# Mutating a nanobody against glycine cleavage system H protein

The starting design was a 113-residue nanobody that could not be placed reliably on its target, glycine cleavage system H protein. All structures and binding outcomes here were computed, not measured.

Target sequence: MSIPADLLYTDTHEWVRIEGDEAVIGITQFAQEQLGDLTFVDLPAVGDTLATGQEMGSVESVKAASELYSPLAGTVSAVNDALSGAPELVNQSPYTDGWMVRVKLSATPEGLLSAADYEAVVAREAH

Starting nanobody: QVQLVESGGGLVQPGRSLRLSCAASGYIVSSRRSAWYRQAPGKQRELVASIFRLGATKYADSVKGRFTISRDNGKNTVYLQMNSLKPEDTAVYYCNVPVGRYWGQGTQVTVSS

Here is the predicted structure of the unmutated complex.
């Protein structure tokens, strides 16, 4: 199970990469495995404001569906437009080409999990 | 222009039922996920129920088995059926389409003996 050590995580299976005053958000390898092959990814619009824990979109497959929750507070600066035509990028490369949302931070993110703490979340849910 | 109008709230005794409606205009409720949120006094807004584009539903643990989200595509309306209401269900209930960030004004539900 790939859980990159340099990312931060939520207990709802979003990953975060902090890049200065912006952050990049997607879903983890574990989340995409639980969902199966995605058929639909619904993301916020550029300019939308997000609060920590706010529902910001959703993902769907023929097998399952899930909300996406913002791990942080800020304004959406970019979305991965490729996912509308190629949602399978989330399955194939969840941490790279499968990124979802870029946010200009309005506050320092707090309460995010280290990779080690996220491994414990995955271990509890895998059983 | 998207508009969401909630209705169906009120004052009821514990154990009774209410059905909330969210009538949408300028938006097709079957095209994306819809959700109900609630906010009790002094608490953060919380997700209550979701219905996804393909019809899957999900619920907060506190309402599972008692609340049912549904939609009627012919009426372009999303519903929240709330059975076995408890005092802790007292809140303002909001209809939401997270993509597009549209919220209704909310409808008050008060469960009190």
């Amino acid at each position: 199970m790939s859980i990159p050590a340099d990312l931060l995580y939520t207990d709802t299976h979003e990953w975060v990469r902090i890049e200065g005053d912006e952050a990049v958000i997607g879903i983890t390898q574990f989340a995409q495995e639980q969902l199966g092959d995605l058929t639909f990814v619904d993301l916020p619009a550029v300019g939308d404001t997000l609060a920590t824990g706010q529902e910001m979109g959703s993902v769907e497959s023929v097998k399952a569906a899930s909300e996406l929750y913002s791990p942080l507070a800020g304004t959406v600066s970019a979305v991965n437009d490729a996912l509308s035509g190629a949602p399978e990028l989330v399955n194939q490369s969840p941490y790279t080409d499968g990124w979802m949302v870029r946010v200009k931070l309005s506050a320092t993110p707090e309460g995010l999990l280290s990779a080690a703490d996220y491994e414990a979340v995955v271990a509890r849910e895998a059983h | 222009q998207v508009q969401l109008v909630e209705s169906g709230g009120g004052l009821v005794q514990p154990g009774r039922s209410l059905r909330l409606s969210c009538a949408a205009s300028g938006y097709i409720v079957s095209s994306r996920r819809s959700a109900w949120y609630r906010q009790a006094p002094g608490k953060q807004r919380e997700l209550v129920a979701s219905i996804f584009r393909l019809g899957a539903t999900k619920y907060a643990d506190s309402v599972k088995g008692r609340f049912t989200i549904s939609r009627d595509n012919g009426k372009n309306t999303v519903y929240l059926q709330m059975n076995s209401l408890k005092p802790e269900d007292t809140a303002v209930y909001y209809c939401n389409v997270p993509v597009g960030r549209y919220w209704g004004q909310g409808t008050q539900v008060t469960v009190s003996s």

Numbering runs sequentially along each chain, not by an antibody scheme. Residues are the nanobody's unless marked as the target's, and CDR1, CDR2 and CDR3 are its binding loops. Each variant was built from the best design so far, called the working design, and compared with it.

## Val29Ile/Ser31Glu/Pro98Arg

Against the start, Val29Ile/Ser31Glu/Pro98Arg won on predicted affinity and became the working design. A defined pose emerged, although the new residues hardly explained it. In CDR1, Ile29 made no lasting contact and Glu31 grazed target Phe40; in CDR3, Arg98 brushed target Leu43 and Ala45.

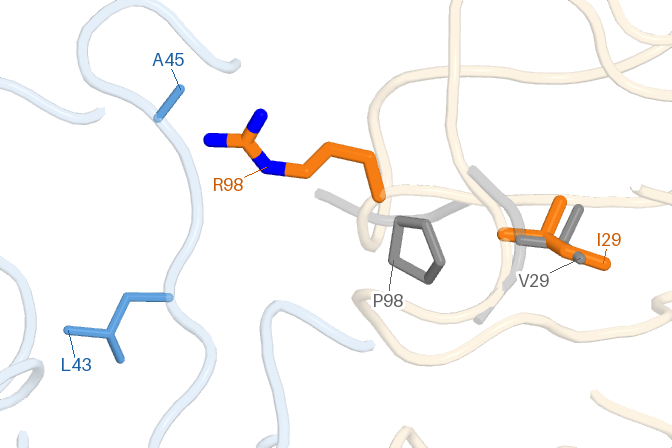
Pro98Arg and Val29Ile, with the old binder overlaid on the new pose, old side chains gray, new ones orange, and target Leu43 and Ala45 blue. The close-ups each come from a single predicted structure, whose polar contacts are dashed; the text counts only contacts that most of the models share.

## Arg32Phe/Phe52Leu

For Arg32Phe/Phe52Leu, the predicted outcome was a large loss of affinity. Arg32 in CDR1 had formed a salt bridge with target Asp42, while Phe52 in CDR2 had lain across target Ser58, Glu60, Ala65, Ser66 and Glu67. Lacking that charge and that ring, the variant had no reliable pose and was dropped.

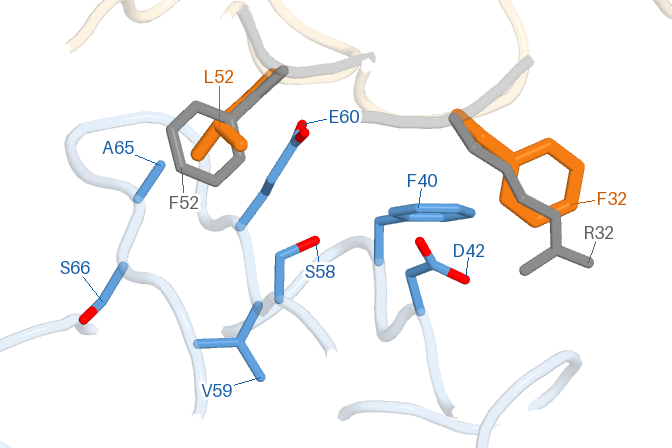
Arg32Phe and Phe52Leu, with target Asp42, Ser58, Glu60, Ala65 and Ser66.

## Arg33Ile/Gly100Ala

The predictions flagged Arg33Ile/Gly100Ala for a steep drop in affinity. Arg33 in CDR1 had packed against target Glu67 and formed a salt bridge, which isoleucine cannot do. Gly100 in CDR3 had only skimmed target Gln54, so the missing charge seemed the likelier reason the pose became uncertain.

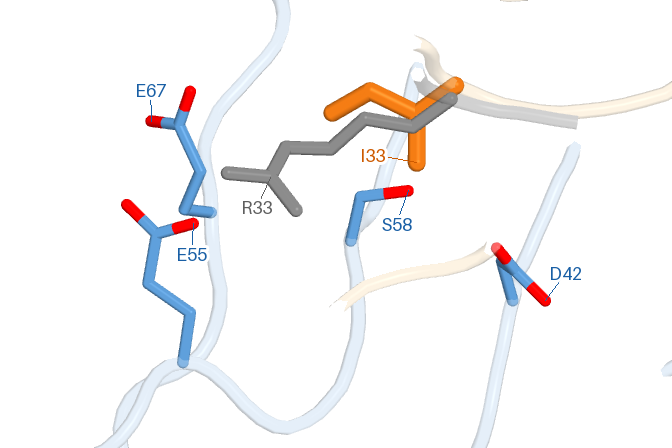
Arg33Ile, with target Asp42, Glu55, Ser58 and Glu67.

## Ile28Thr/Ala56Gly

The modelled grip of Ile28Thr/Ala56Gly was looser than before, and its placement was doubtful. The contacts offered little explanation: Ile28 in CDR1 had no consistent partner, and Ala56 in CDR2 had scarcely reached target Ala65.

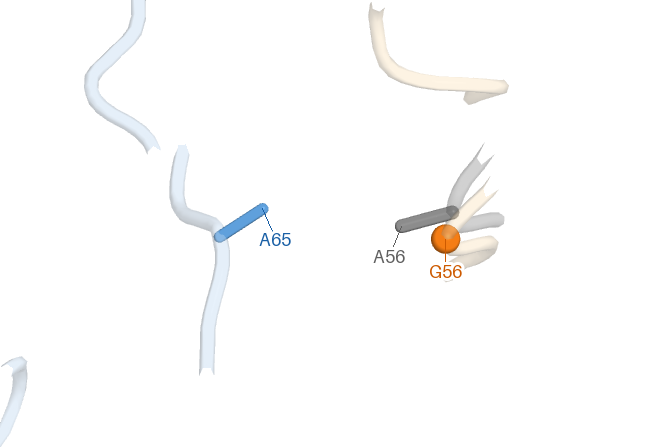
Ala56Gly, with target Ala65.

## Arg53Ser/Leu54Ile

Arg53Ser/Leu54Ile was expected to bind much more strongly than the working design, and replaced it. Both CDR2 positions kept their backbone hydrogen bonds to target Glu60. Ser53 gave up packing against target Phe40 but added a hydrogen bond to that glutamate, while Ile54 settled against target Ala64 and Ala65, whose methyl groups suit a nonpolar partner.

Elsewhere, Lys58 gained a hydrogen bond to target Ser66, Arg32 left target Asp42, and Phe52 left target Ser58. Neither mutation could be credited alone.

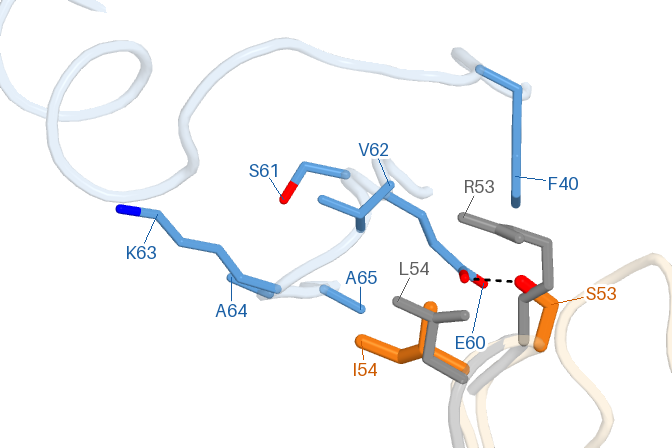
Arg53Ser and Leu54Ile, with target Phe40, Glu60, Ala64 and Ala65, and the old binder overlaid on the new pose.

## Ile29Val/Ser53Arg

Against the working design, Ile29Val/Ser53Arg lost on predicted affinity. Position 29 still had no regular partner. Arg53 formed a hydrogen bond to target Thr39 and a salt bridge with target Glu60, and leaned on target Phe40, which Arg32 vacated. The two arginines may have competed for space, or Val29 may have mattered indirectly.

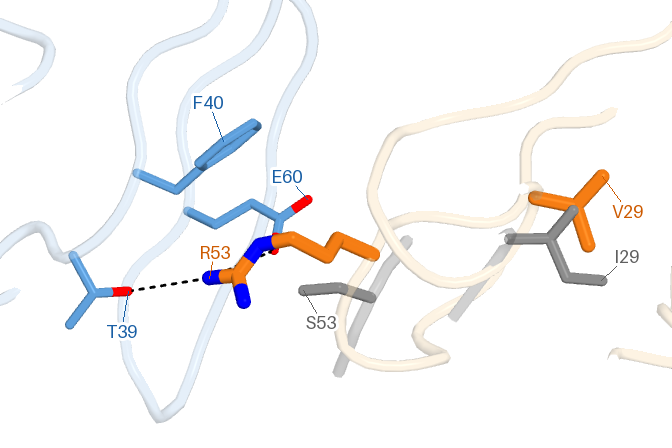
Ile29Val and Ser53Arg, with target Thr39, Phe40 and Glu60.

## Phe52Ser/Ser53Gln

The prediction for Phe52Ser/Ser53Gln was a large loss of affinity, with no dependable pose. Serine probably could not replace the broad ring covering target Glu60 and Ala65 through Glu67. The longer Gln53 may also have upset the hydrogen bonding to target Glu60.

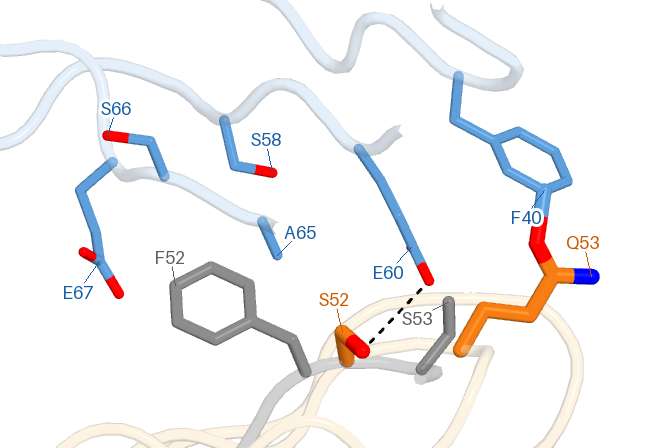
Phe52Ser and Ser53Gln, with target Glu60, Ala65, Ser66 and Glu67.

## Ser53Arg/Ile54Gly

Ser53Arg/Ile54Gly registered as little change in predicted affinity and was not kept. Gly54 retained the backbone bond to target Glu60 but lost the alanine packing, and Lys58 released target Ser66. Arg53 took over target Phe40, Arg32 returned to target Asp42, and Phe52 regained target Ser58. These gains and losses may have cancelled.

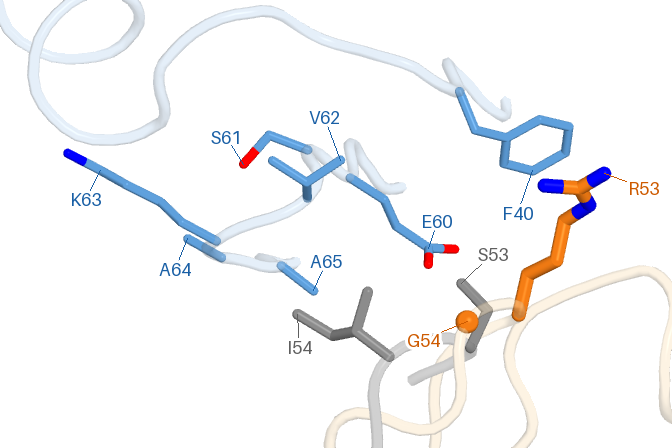
Ser53Arg and Ile54Gly, with target Phe40, Glu60, Ala64 and Ala65.

## Ser53Asn/Val99Met

With Ser53Asn/Val99Met, the computed grip was far looser and the pose unresolved. Val99 in CDR3 had rested on target Glu55, Met56 and Gly57, where a longer methionine might fit poorly. Replacing Ser53, a hydrogen-bond partner of target Glu60, could also have contributed.

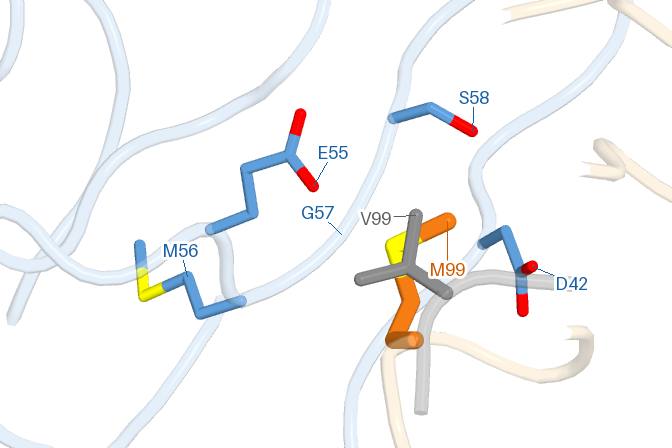
Val99Met, with target Glu55, Met56 and Gly57.

## Arg32Ser/Arg33Lys

Binding by Arg32Ser/Arg33Lys was expected to be much weaker than the working design's. Ser32 still met target Phe40. Lys33 kept the salt bridge with target Glu67 but not the packing, suggesting that arginine's flat end supplied more than charge.

Arg98 gained contact with target Phe40, and Val99 a backbone bond to target Asp42. However, Ile54, Lys58 and Val99 lost contacts with target Ala65, Ser66 and Glu55, respectively.

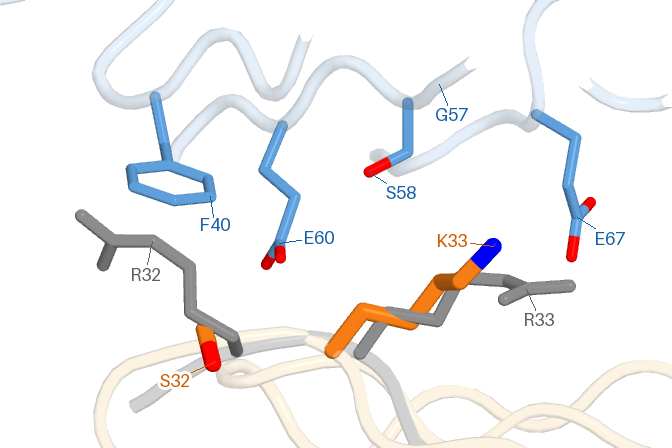
Arg32Ser and Arg33Lys, with target Phe40 and Glu67.

## Arg32Ser/Ser53Arg

Arg32Ser/Ser53Arg won on predicted affinity by a wide margin and became the working design. Position 32 withdrew from target Phe40. Arg53 packed against that ring and target Glu60, keeping the backbone bond and replacing serine's hydrogen bond with a salt bridge.

Ser53Arg had brought no predicted gain in either variant that retained Arg32. Shrinking residue 32 plausibly relieved crowding or charge repulsion, although those variants carried other mutations too.

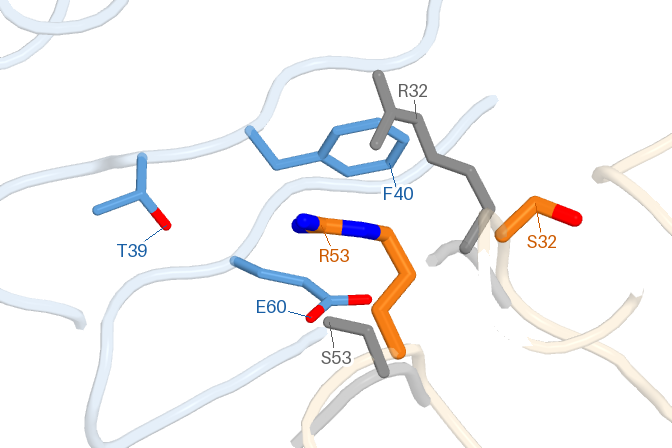
Arg32Ser and Ser53Arg, with target Thr39, Phe40 and Glu60.

## Glu31Asp/Arg33Pro/Arg98Ala

For Glu31Asp/Arg33Pro/Arg98Ala, the computed outcome was a severe loss of affinity. Glu31 had only grazed target Phe40, but Arg33 had paired with target Glu67, and Arg98 by now with target Asp42. Removing both salt bridges probably cost the variant its defined pose, and proline may also have distorted the backbone.

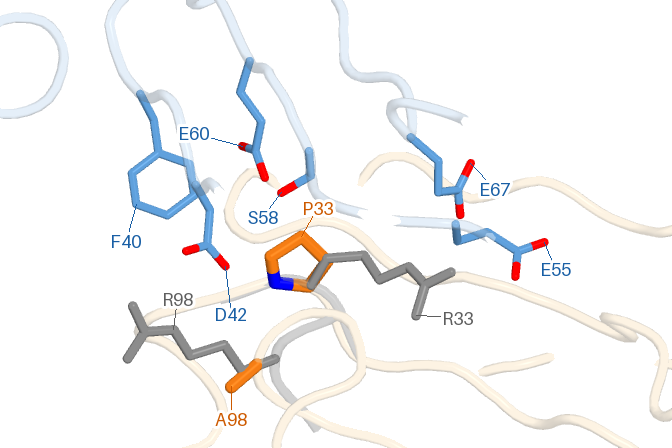
Arg33Pro and Arg98Ala, with target Asp42 and Glu67, and the variant overlaid on the earlier pose.

## Ser50Pro/Ile54Leu

Modelling flagged Ser50Pro/Ile54Leu for a loss of affinity. Ser50 in CDR2 had hydrogen-bonded to target Glu67, whereas proline, lacking a hydroxyl, merely brushed it. Leu54 kept the backbone bond but lost the packing against target Ala64 and Ala65, hinting that side-chain branching mattered. Arg98 added packing against target Asp42, while Arg53 lost its packing against target Glu60 and Lys58 its bond to target Ser66.

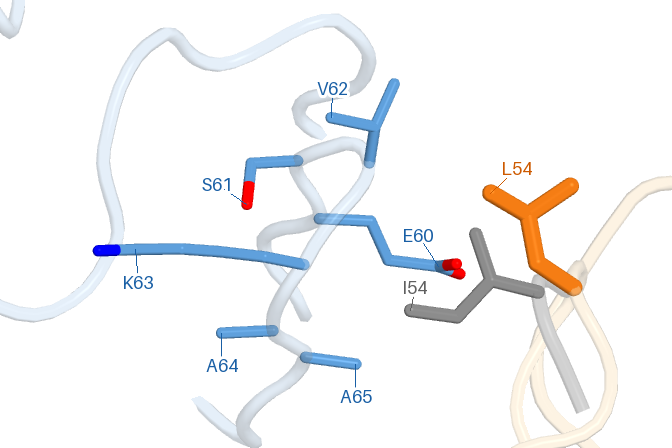
Ile54Leu, with target Glu60, Ala64 and Ala65.

## Ser50Arg/Lys58Leu

The predicted grip of Ser50Arg/Lys58Leu was much looser, with no trustworthy pose. Lys58 in CDR2 had hydrogen-bonded to target Ser66 and the backbone of target Ala65, which leucine's side chain cannot do. Arg50, despite its complementary charge, may have been too bulky for serine's place beside target Glu67.

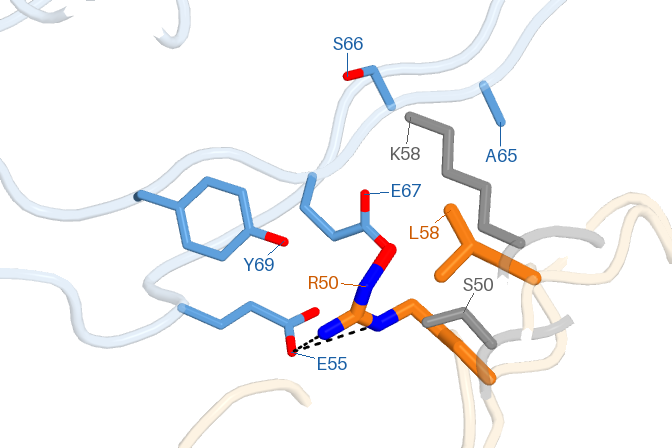
Ser50Arg and Lys58Leu, with target Ala65, Ser66 and Glu67.

## Phe52Tyr/Ile54Arg

Phe52Tyr/Ile54Arg was expected to bind far more weakly than the working design. Tyr52 preserved the ring's contacts and added a hydrogen bond to target Glu67, which framework Leu47 now also touched. Arg54, however, kept only the backbone bond, and Arg53 lost its packing and salt bridge with target Glu60. A long, charged residue probably suited the target's alanines poorly, though tyrosine may have shared the blame.

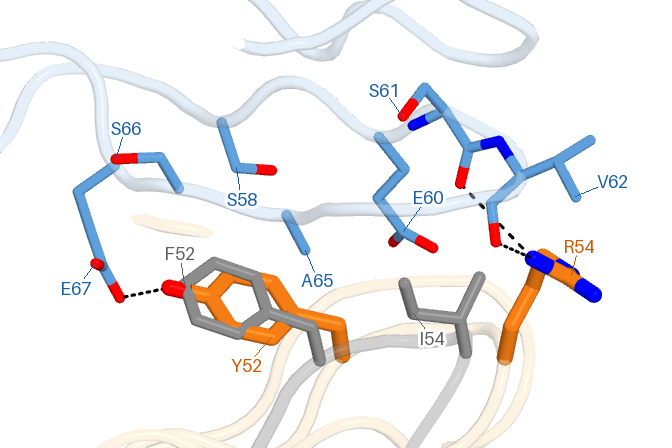
Phe52Tyr and Ile54Arg, with target Glu60, Ala65, Ser66 and Glu67.

## Arg33Lys/Phe52Trp/Arg53Ile

Against the working design, Arg33Lys/Phe52Trp/Arg53Ile lost heavily on predicted affinity and could not be placed with confidence. The replaced residues had together covered target Phe40, Glu60 and Ala65 through Glu67. A shorter Lys33, a bulkier Trp52 or an uncharged Ile53 could each have spoiled that fit.

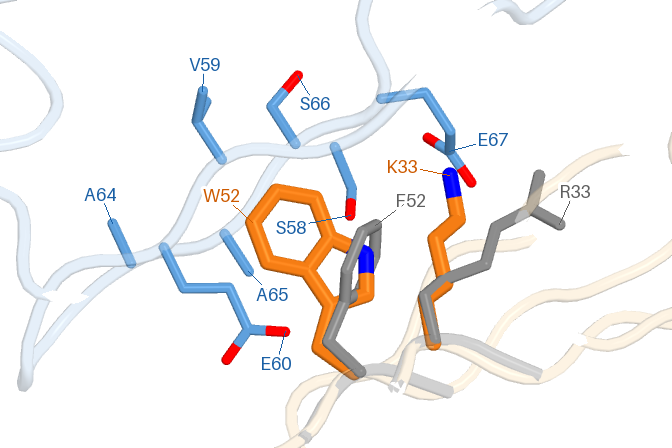
Arg33Lys and Phe52Trp, with target Glu60, Ala65, Ser66 and Glu67, and the variant overlaid on the earlier pose.

## The final design

The best design was the Arg32Ser/Ser53Arg variant, which had a confidently modelled interface and far stronger predicted binding than the start. It carried Val29Ile/Ser31Glu/Arg32Ser/Leu54Ile/Pro98Arg, position 53 having returned to its original arginine.

Final nanobody: QVQLVESGGGLVQPGRSLRLSCAASGYIISESRSAWYRQAPGKQRELVASIFRIGATKYADSVKGRFTISRDNGKNTVYLQMNSLKPEDTAVYYCNVRVGRYWGQGTQVTVSS

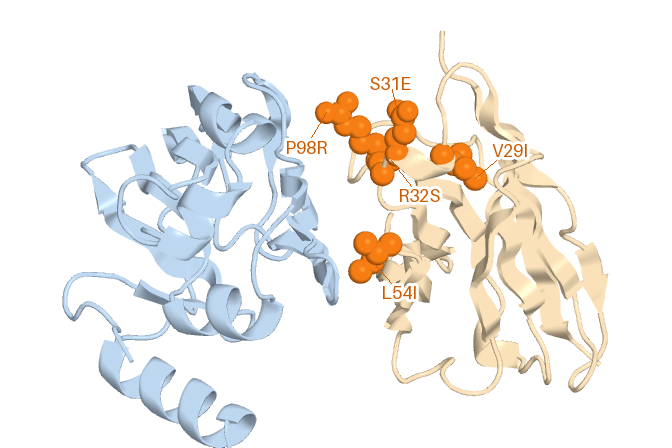
The whole final complex, with the target pale blue, the nanobody pale orange, and side chains that differ from the start as orange spheres.

## What this target wants from a binder

The predictions favored arginines facing the target's acidic strands: Arg33, Arg53, Arg98 and Arg101 paired with target Glu67, Glu60, Asp42 and Asp48, respectively. Arg53 fared best alongside a small residue at 32.

They also favored closely fitted nonpolar side chains: Phe52 across target Glu60 and Ala65 through Glu67, Ile54 on target Ala64 and Ala65, and Val99 on target Glu55 through Gly57. Hydrogen-bond donors completed the site, with Ser50 reaching target Glu67 and Lys58 reaching target Ala65 and Ser66. Framework Tyr37 and Leu47 met target Glu55 but, like Arg101, were never varied.

Because mutations always came in groups, the cautions remain inferences. The predictions argued against replacing Arg33, even with lysine, or Phe52, even with another aromatic. They also discouraged placing arginines at both 32 and 53, and replacing Ser50 or Lys58. An added hydrogen bond or salt bridge did not ensure stronger predicted binding when neighbouring contacts were lost.